Nanobody variants against the copper chaperone CopZ

The target, copper chaperone CopZ from Marinilabiliaceae: MIQRTLLLTSLVFVLAITTSAQRSNQESATFSVNINCQNCVDRITNQLAFERGVRDLSFDIEAQTVEVTYRNNRTDKEKLAEKIRELGFEVKEKKEEREKAKAGDSK

The starting nanobody, numbered sequentially along its chain: QVQLQESGGGLVQAGGSLRLSCAASGYTVSEYHNGWYRQAPGKEREFVAAISTGGGTDYADSVKGRFTISRDNAKNTVYLQMNSLKPEDTAVYYCAAFKIGGRGNQYWGQGTQVTVSS

Predicted starting complex, target first:
Amino acid sequence: MIQRTLLLTSLVFVLAITTSAQRSNQESATFSVNINCQNCVDRITNQLAFERGVRDLSFDIEAQTVEVTYRNNRTDKEKLAEKIRELGFEVKEKKEEREKAKAGDSK
Amino acid sequence: QVQLQESGGGLVQAGGSLRLSCAASGYTVSEYHNGWYRQAPGKEREFVAAISTGGGTDYADSVKGRFTISRDNAKNTVYLQMNSLKPEDTAVYYCAAFKIGGRGNQYWGQGTQVTVSS
């Protein structure tokens, strides 16, 4: 009985290590892109969604931003920006300002 | 489990037509960005056509006016109608699906060969 409990505990430990290692390869970059319509979103999606290493896309037309989640061992943000630029968009990387999200006392 | 299965490829003479099908299981095609991509020997994979969740379509310039993407939500299937085929359309055609904000975010079929003889 005790030996089976120890084996189950060891299995969980191995899974936790594996999960942590996979997350270290994933980054996000936010670009300022002159998107103004759904057709712009569709065109960018066609070029980026299926690019090697891209994991997710997020668009904000009002803020004119595209956030790309990607594997940093498969691609990089400069290549992604160039892909968007090749579609005819103006692209700048939006520096993520380090915000202390200390939402005050209310949290 | 998500699976995509292409069918309808084959050998056709230039000027002919083919209709490719992409039968999907494990997801609802109307909830995904669905597309067709192709890869010729020695070339990079290139975009052919896409249909958005809202039904809007997009095409590569090289196929506009000749190819039509569509979907049948009742059959959970995406189609590519290819008319006026040219030898340069020869490639392996892949169907693909993407959901913005989805875990595992890209799905691909195994591909179907299209060969256009001159």

Every structure here was computed, and every statement about binding rests on a prediction of the interface, not on a measurement.

Variant 1. Mutating the nanobody's phenylalanine 98 to isoleucine and glycine 101 to isoleucine, both in CDR3, gave a variant that ranked lower than the start. Phe98 had rested against the target's Ala49, Phe50, Asp56 and Leu57, while the Gly101 backbone hydrogen-bonded to its Asp56. The variant could not be placed reliably. Losing a flat ring or stiffening the loop could each have been responsible.

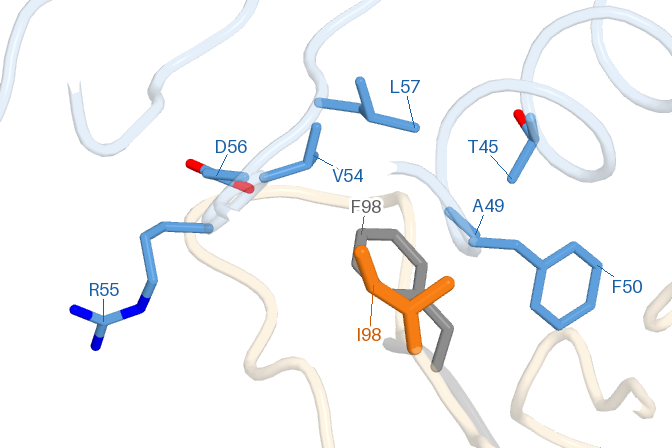
Phenylalanine 98 to isoleucine near the target's Ala49, Phe50, Asp56 and Leu57, with the old side chain gray, the new one orange and target residues blue. Dashes in these pictures mark polar contacts in a single prediction; some don't hold up in repeat predictions, and the text doesn't count them.

Variant 2. With histidine 33 to tyrosine in CDR1 and isoleucine 100 to serine in CDR3, the nanobody was predicted to bind more tightly. His33 had met the target helix at Thr45 and hydrogen-bonded to Asn46. The longer tyrosine lay against Thr45 and Asp42 and hydrogen-bonded to Gln38 and Asp42. Position 100 gave up the target's Phe59 and only grazed Asp56 and Leu57, and the binder's Phe98 lost touch with Asp56. The tyrosine's reach plausibly helped, although it was not tested alone. This variant became the running best.

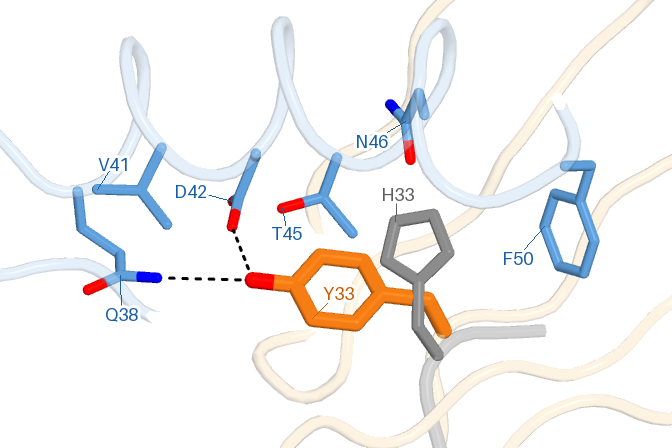
Histidine 33 to tyrosine, beside the target's Gln38, Asp42, Thr45 and Asn46.

Variant 3. Serine 52 to lysine in CDR2, together with phenylalanine 98 to tyrosine, ranked lower than the running best. Lysine still touched the target's Asp42 but lacked the serine's hydrogen bond, despite its complementary charge. Tyr98 kept the target's Thr45, Ala49 and Phe50 but lost Leu57, so an added hydroxyl may have suited this largely nonpolar patch poorly. The binder's Arg45 also lost its hydrogen bond to the target's Phe50 backbone.

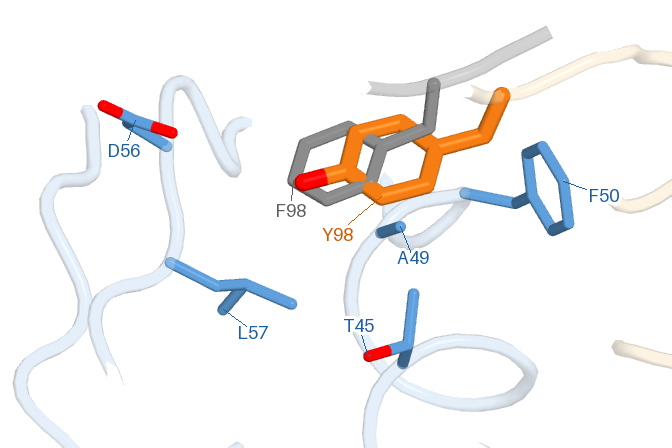
Phenylalanine 98 to tyrosine, among the target's Thr45, Ala49, Phe50 and Leu57.

Variant 4. Aspartate 58 to glutamine in CDR2 and arginine 103 to serine in CDR3 produced a variant predicted to bind far more weakly. Asp58 had only brushed the target's Arg43 and Asn46, and Arg103 had no consistent partner, yet no dependable complex emerged. Removing a negative charge near Arg43 may have mattered, but such faint contacts did not explain the size of the drop.

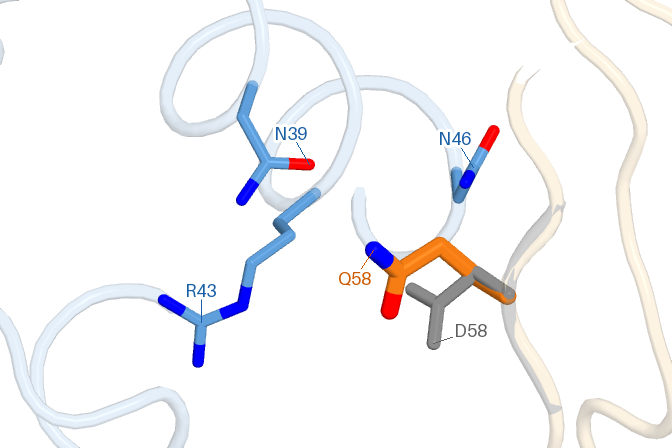
Aspartate 58 to glutamine near the target's Arg43 and Asn46, with the variant laid onto the earlier design's pose.

Variant 5. The combination of serine 52 to proline, alanine 97 to glycine, phenylalanine 98 to isoleucine and asparagine 105 to glutamate ranked far lower. Its position on the target was uncertain. Proline could not offer the serine's hydrogen bond to the target's Asp42, and isoleucine removed the ring that spanned Thr45, Ala49, Phe50 and Leu57. The binder's Ala97 and Asn105 had made little or no contact, though that did not clear their mutations of blame.

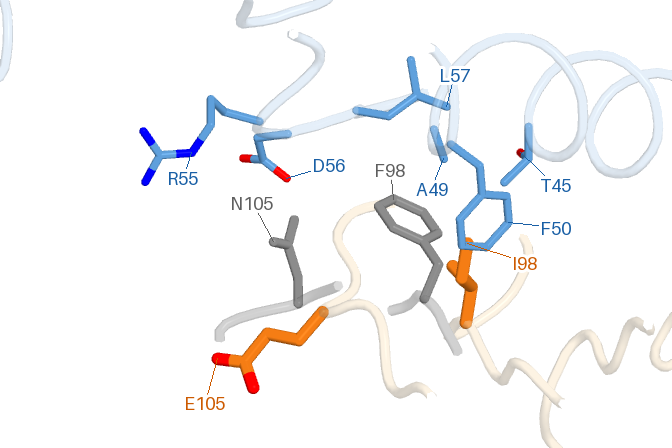
Phenylalanine 98 to isoleucine and asparagine 105 to glutamate, with the target's Thr45, Ala49, Phe50 and Leu57.

Variant 6. Alanine 96 to lysine, alanine 97 to leucine, glycine 102 to valine and glutamine 106 to phenylalanine, all in CDR3, were together predicted to weaken binding greatly. No convincing arrangement was found. The small residues had sat close to the target, the alanines by Phe50 and the glycine by Asp56, so larger ones may have crowded the interface. Phenylalanine also lacked the polar group with which Gln106 had bonded to the backbone of the target's Ala49 and Val54.

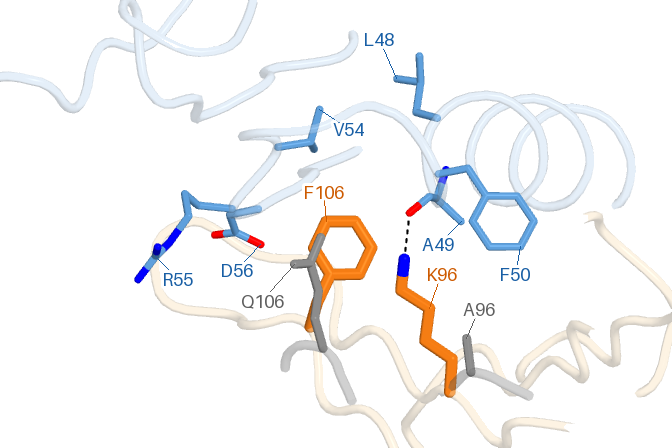
Glutamine 106 to phenylalanine and alanine 96 to lysine, around the target's Ala49, Phe50 and Val54.

Variant 7. Returning tyrosine 33 to histidine, along with serine 100 to aspartate, glycine 101 to aspartate and tyrosine 107 to lysine, lowered the ranking. Histidine kept the target's Thr45 but reached neither Gln38 nor Asp42. The other positions lost their light contacts, 100 and 101 around the target's Asp56 and 107 at its Phe50. The new aspartates may have been repelled by Asp56, adding to the loss of the tyrosine's hydrogen bonds.

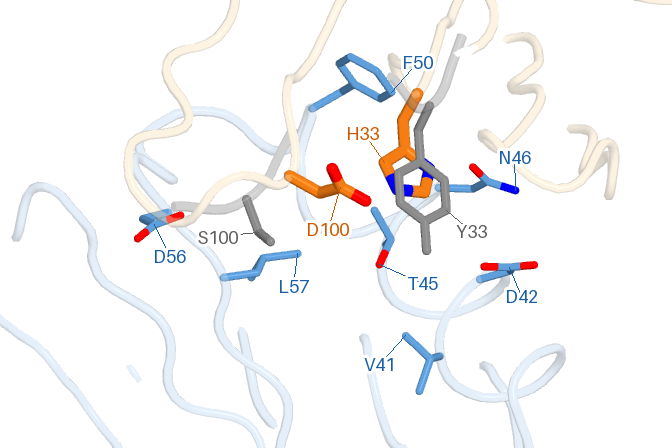
Tyrosine 33 to histidine and serine 100 to aspartate, with the target's Asp42, Thr45, Asp56 and Leu57.

Variant 8. A variant carrying phenylalanine 98 to leucine, serine 100 to phenylalanine, glycine 101 to lysine and arginine 103 to lysine ranked far below the running best. Its binding mode was unresolved. Leucine was hydrophobic but perhaps the wrong shape to replace the ring against the target's Ala49 and Phe50. Positions 100 and 101, which had only skirted the target's Asp56, also became much bulkier, so no single cause stood out.

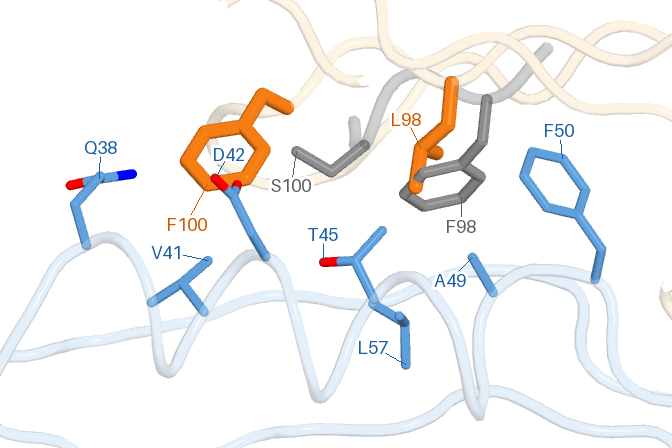
Phenylalanine 98 to leucine and serine 100 to phenylalanine, near the target's Thr45, Ala49, Phe50 and Leu57.

Variant 9. Glutamine 106 to histidine, on its own, was predicted to tighten binding. Glutamine had hydrogen-bonded to the backbone of the target's Ala49 and Val54. Histidine kept the Ala49 bond and laid its ring against Phe50 and Arg55. Elsewhere, the binder's Phe98 regained the target's Asp56, while Tyr33 lost its bond to Gln38. A side chain that could both donate a hydrogen bond and present a flat face apparently suited this spot, and the variant became the running best.

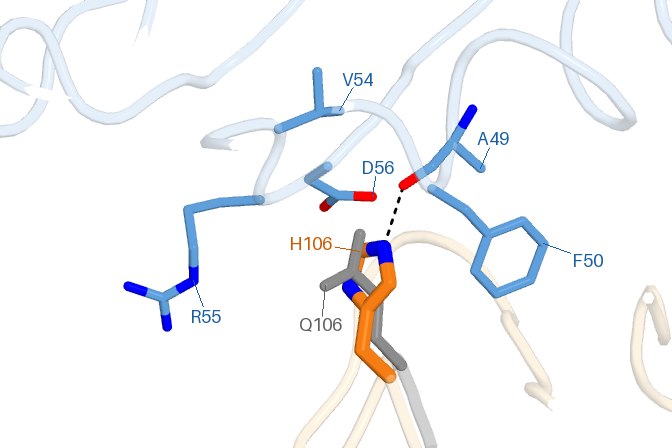
Glutamine 106 to histidine, beside the target's Ala49, Phe50, Val54 and Arg55.

Variant 10. Serine 52 to asparagine with aspartate 58 to asparagine ranked far lower. Asn52 engaged the target's Asp42 just as serine had, but position 58 drew back from its Asn46. The binder's Phe47, Ala50 and Phe98 lost contact with the target's Gln47, Asn46 and Asp56, respectively, while Tyr33 gained Asn46 and a bond to the Asp42 backbone. The interface seemed to have shifted, possibly because position 58 had lost its charge.

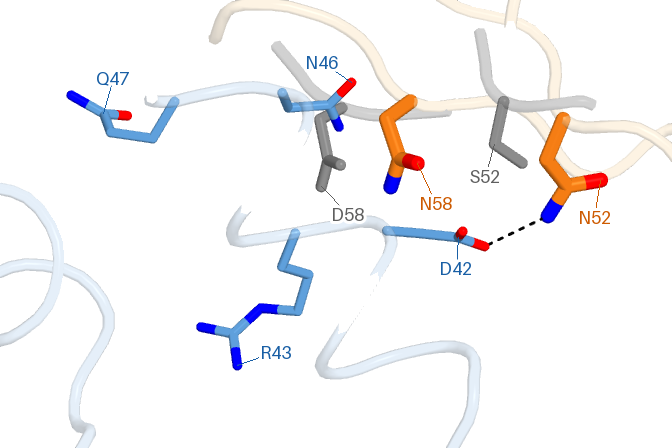
Serine 52 to asparagine and aspartate 58 to asparagine, facing the target's Asp42, Arg43, Asn46 and Gln47.

Variant 11. Serine 52 to asparagine, this time with alanine 96 to glycine, alanine 97 to serine and arginine 103 to glycine, was predicted to bind more tightly. Asn52 again held the target's Asp42. Gly96 touched the target's Phe50 more lightly than alanine had, Ser97 stayed at its fringe, and the binder's Asp58 eased away from Asn46. Where Arg103 had found no lasting partner, the Gly103 backbone hydrogen-bonded to the target's Asp56. A more pliable loop may have helped, though the mutations shared the credit. All were carried forward in the new running best, which also cast suspicion on Asn58 in variant 10.

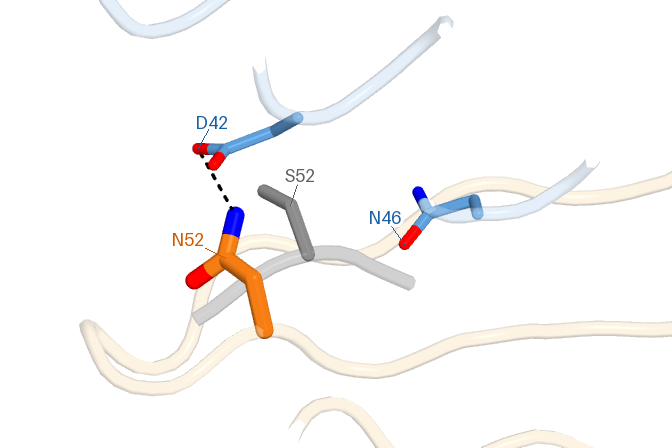
Serine 52 to asparagine, next to the target's Asp42 and Asn46.

Variant 12. The single mutation serine 97 to asparagine sent the ranking far down. Serine had made only glancing contact with the target's Phe50, but with asparagine the nanobody could not be positioned with any certainty. That contact did not explain the loss. A larger side chain may have disturbed the base of CDR3.

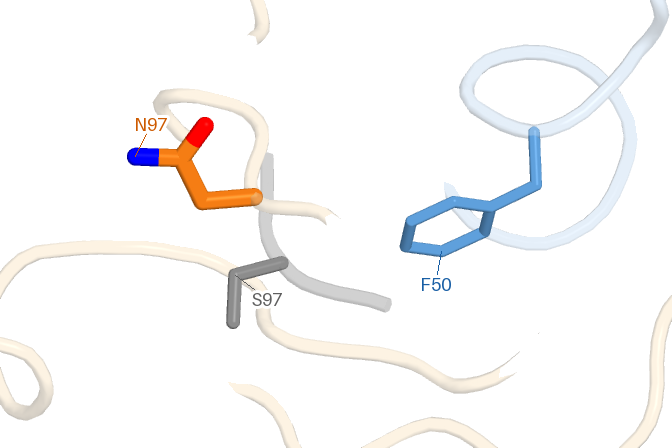
Serine 97 to asparagine, near the target's Phe50.

Variant 13. After reverting glycine 96 to alanine and histidine 106 to glutamine, the nanobody was predicted to bind far more weakly. Alanine restored fuller contact with the target's Phe50, and glutamine bonded to the backbone of Ala49 and Val54, but the histidine's ring contacts with Phe50 and Arg55 disappeared. The direction agreed with variant 9. Since both residues had served in earlier running bests, the size of the fall suggested that their effect depended on the rest of the loop.

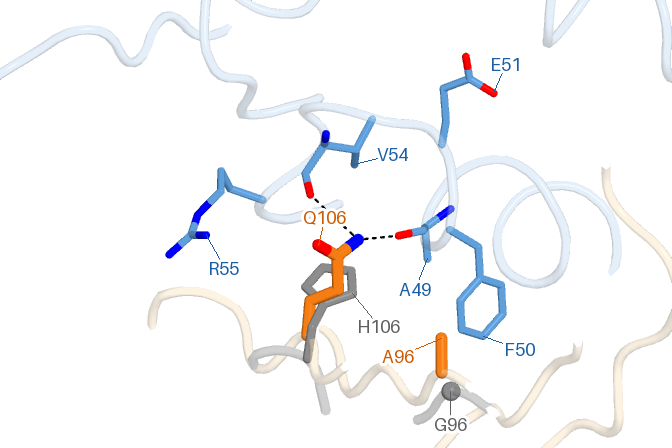
Histidine 106 to glutamine and glycine 96 to alanine, with the target's Ala49, Phe50, Val54 and Arg55.

Variant 14. Glycine 96 to valine, serine 97 to threonine, glycine 101 to glutamate and histidine 106 to phenylalanine together ranked far lower. No trustworthy complex was obtained. Branched side chains now stood near the target's Phe50, and an acid replaced the glycine whose backbone had bonded to its Asp56. Phenylalanine kept a ring at 106 but could not hydrogen-bond to the target's Ala49. Any of these might have been costly.

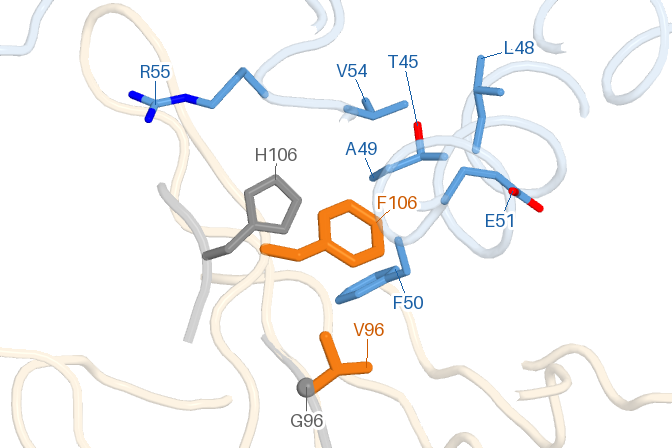
Histidine 106 to phenylalanine and glycine 96 to valine near the target's Ala49, Phe50 and Arg55, laid onto the earlier design's pose.

Variant 15. With tyrosine 33 to phenylalanine, aspartate 58 to isoleucine, glycine 96 to arginine and serine 100 to asparagine, predicted binding was much weaker. The placement was again unreliable. Phenylalanine lacked the hydroxyl for bonding to the target's Asp42, isoleucine put a nonpolar group by its Arg43 and Asn46, and arginine added bulk beside Phe50. Ser100 had only skimmed the target's Asp56 and Leu57. The effects could not be separated.

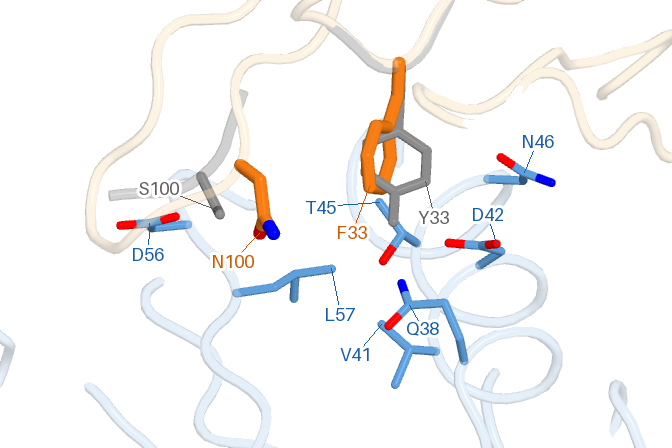
Tyrosine 33 to phenylalanine and serine 100 to asparagine with the target's Asp42, Thr45, Asp56 and Leu57, laid onto the earlier design's pose.

Variant 16. Asparagine 52 to methionine plus glycine 101 to aspartate ranked far beneath the running best. Both old residues had hydrogen-bonded to target aspartates, Asn52 to Asp42 and the Gly101 backbone to Asp56, and the variant had no well-defined binding mode. Methionine offered no comparable donor, while aspartate may have brought like charges together.

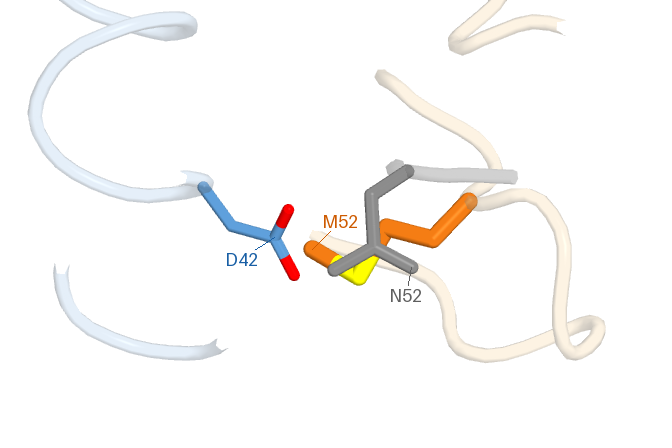
Asparagine 52 to methionine, beside the target's Asp42.

Variant 17. Glycine 101 to serine and glycine 103 to alanine left the nanobody predicted to bind far more weakly. Both backbone hydrogen bonds to the target's Asp56 vanished, with Ser101 just grazing it and Ala103 making no regular contact. A new bond from the binder's His106 to the target's Arg55 backbone did not compensate. The loop probably needed glycine's freedom, or its lack of a side chain, to turn toward Asp56.

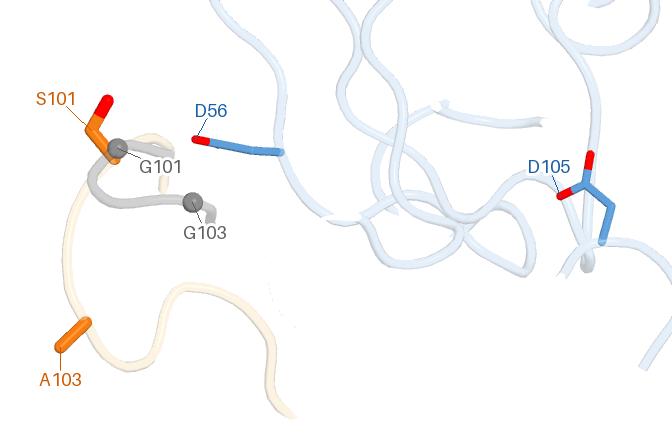
Glycine 101 to serine and glycine 103 to alanine, with the target's Asp56 and Asp105.

Variant 18. Glycine 96 to tyrosine, made alone, ranked far lower. Glycine had lain at the edge of the target's Phe50, and with tyrosine no credible complex was predicted. The binder's Tyr37, Phe98, His106 and Trp108 already surrounded Phe50, so there was probably no room for another ring.

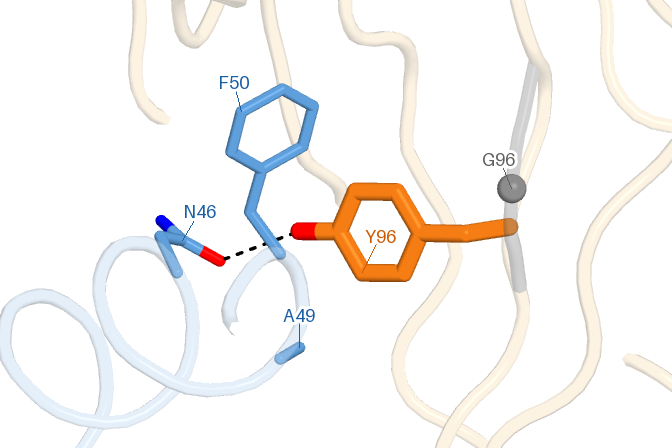
Glycine 96 to tyrosine, near the target's Asn46, Ala49 and Phe50.

Variant 11 was the overall best, ranking far higher than the start, with a confidently predicted interface. It carried Tyr33, Asn52, Gly96, Ser97, Ser100, Gly103 and His106 in place of the original residues.

The final nanobody: QVQLQESGGGLVQAGGSLRLSCAASGYTVSEYYNGWYRQAPGKEREFVAAINTGGGTDYADSVKGRFTISRDNAKNTVYLQMNSLKPEDTAVYYCGSFKSGGGGNHYWGQGTQVTVSS

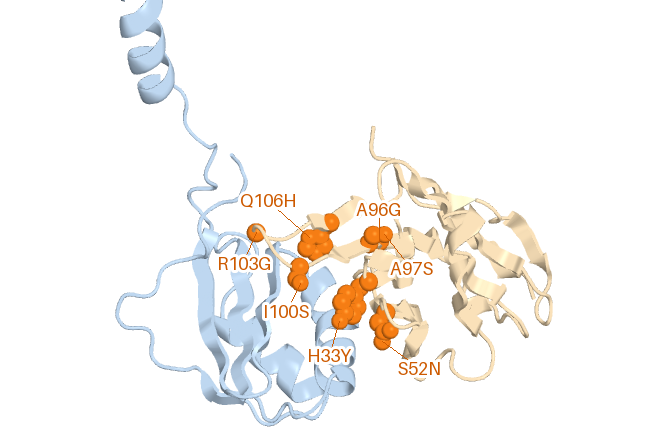
The whole final complex, with the target pale blue, the binder pale orange and the side chains that differ from the start as orange spheres.

The predictions favored a binder that surrounded the target's Phe50 with rings: Tyr37 and Trp108 from the framework, and Phe98 and His106 from CDR3. Histidine at 106, which also bonded to the target's Ala49 backbone, was the one gain traced to a single mutation. Along the target helix, they favored neutral hydrogen-bond donors facing Asp42, namely tyrosine at 33 and asparagine or serine at 52, while the binder's Tyr37 and Ala50 met Asn46 and its Phe47 met Gln47. At the target's Asp56, they favored a glycine-rich loop, bonding through the backbone of Gly101, Gly103 and Gly104.

The predictions argued against bulk at the binder's positions 96 and 97, where glycine and serine sufficed, and against side chains at 101 and 103 once that loop had engaged Asp56. They also disfavored acids near Asp56 and replacements of the binder's Phe98 or Asp58, although those mutations were only ever tested alongside others.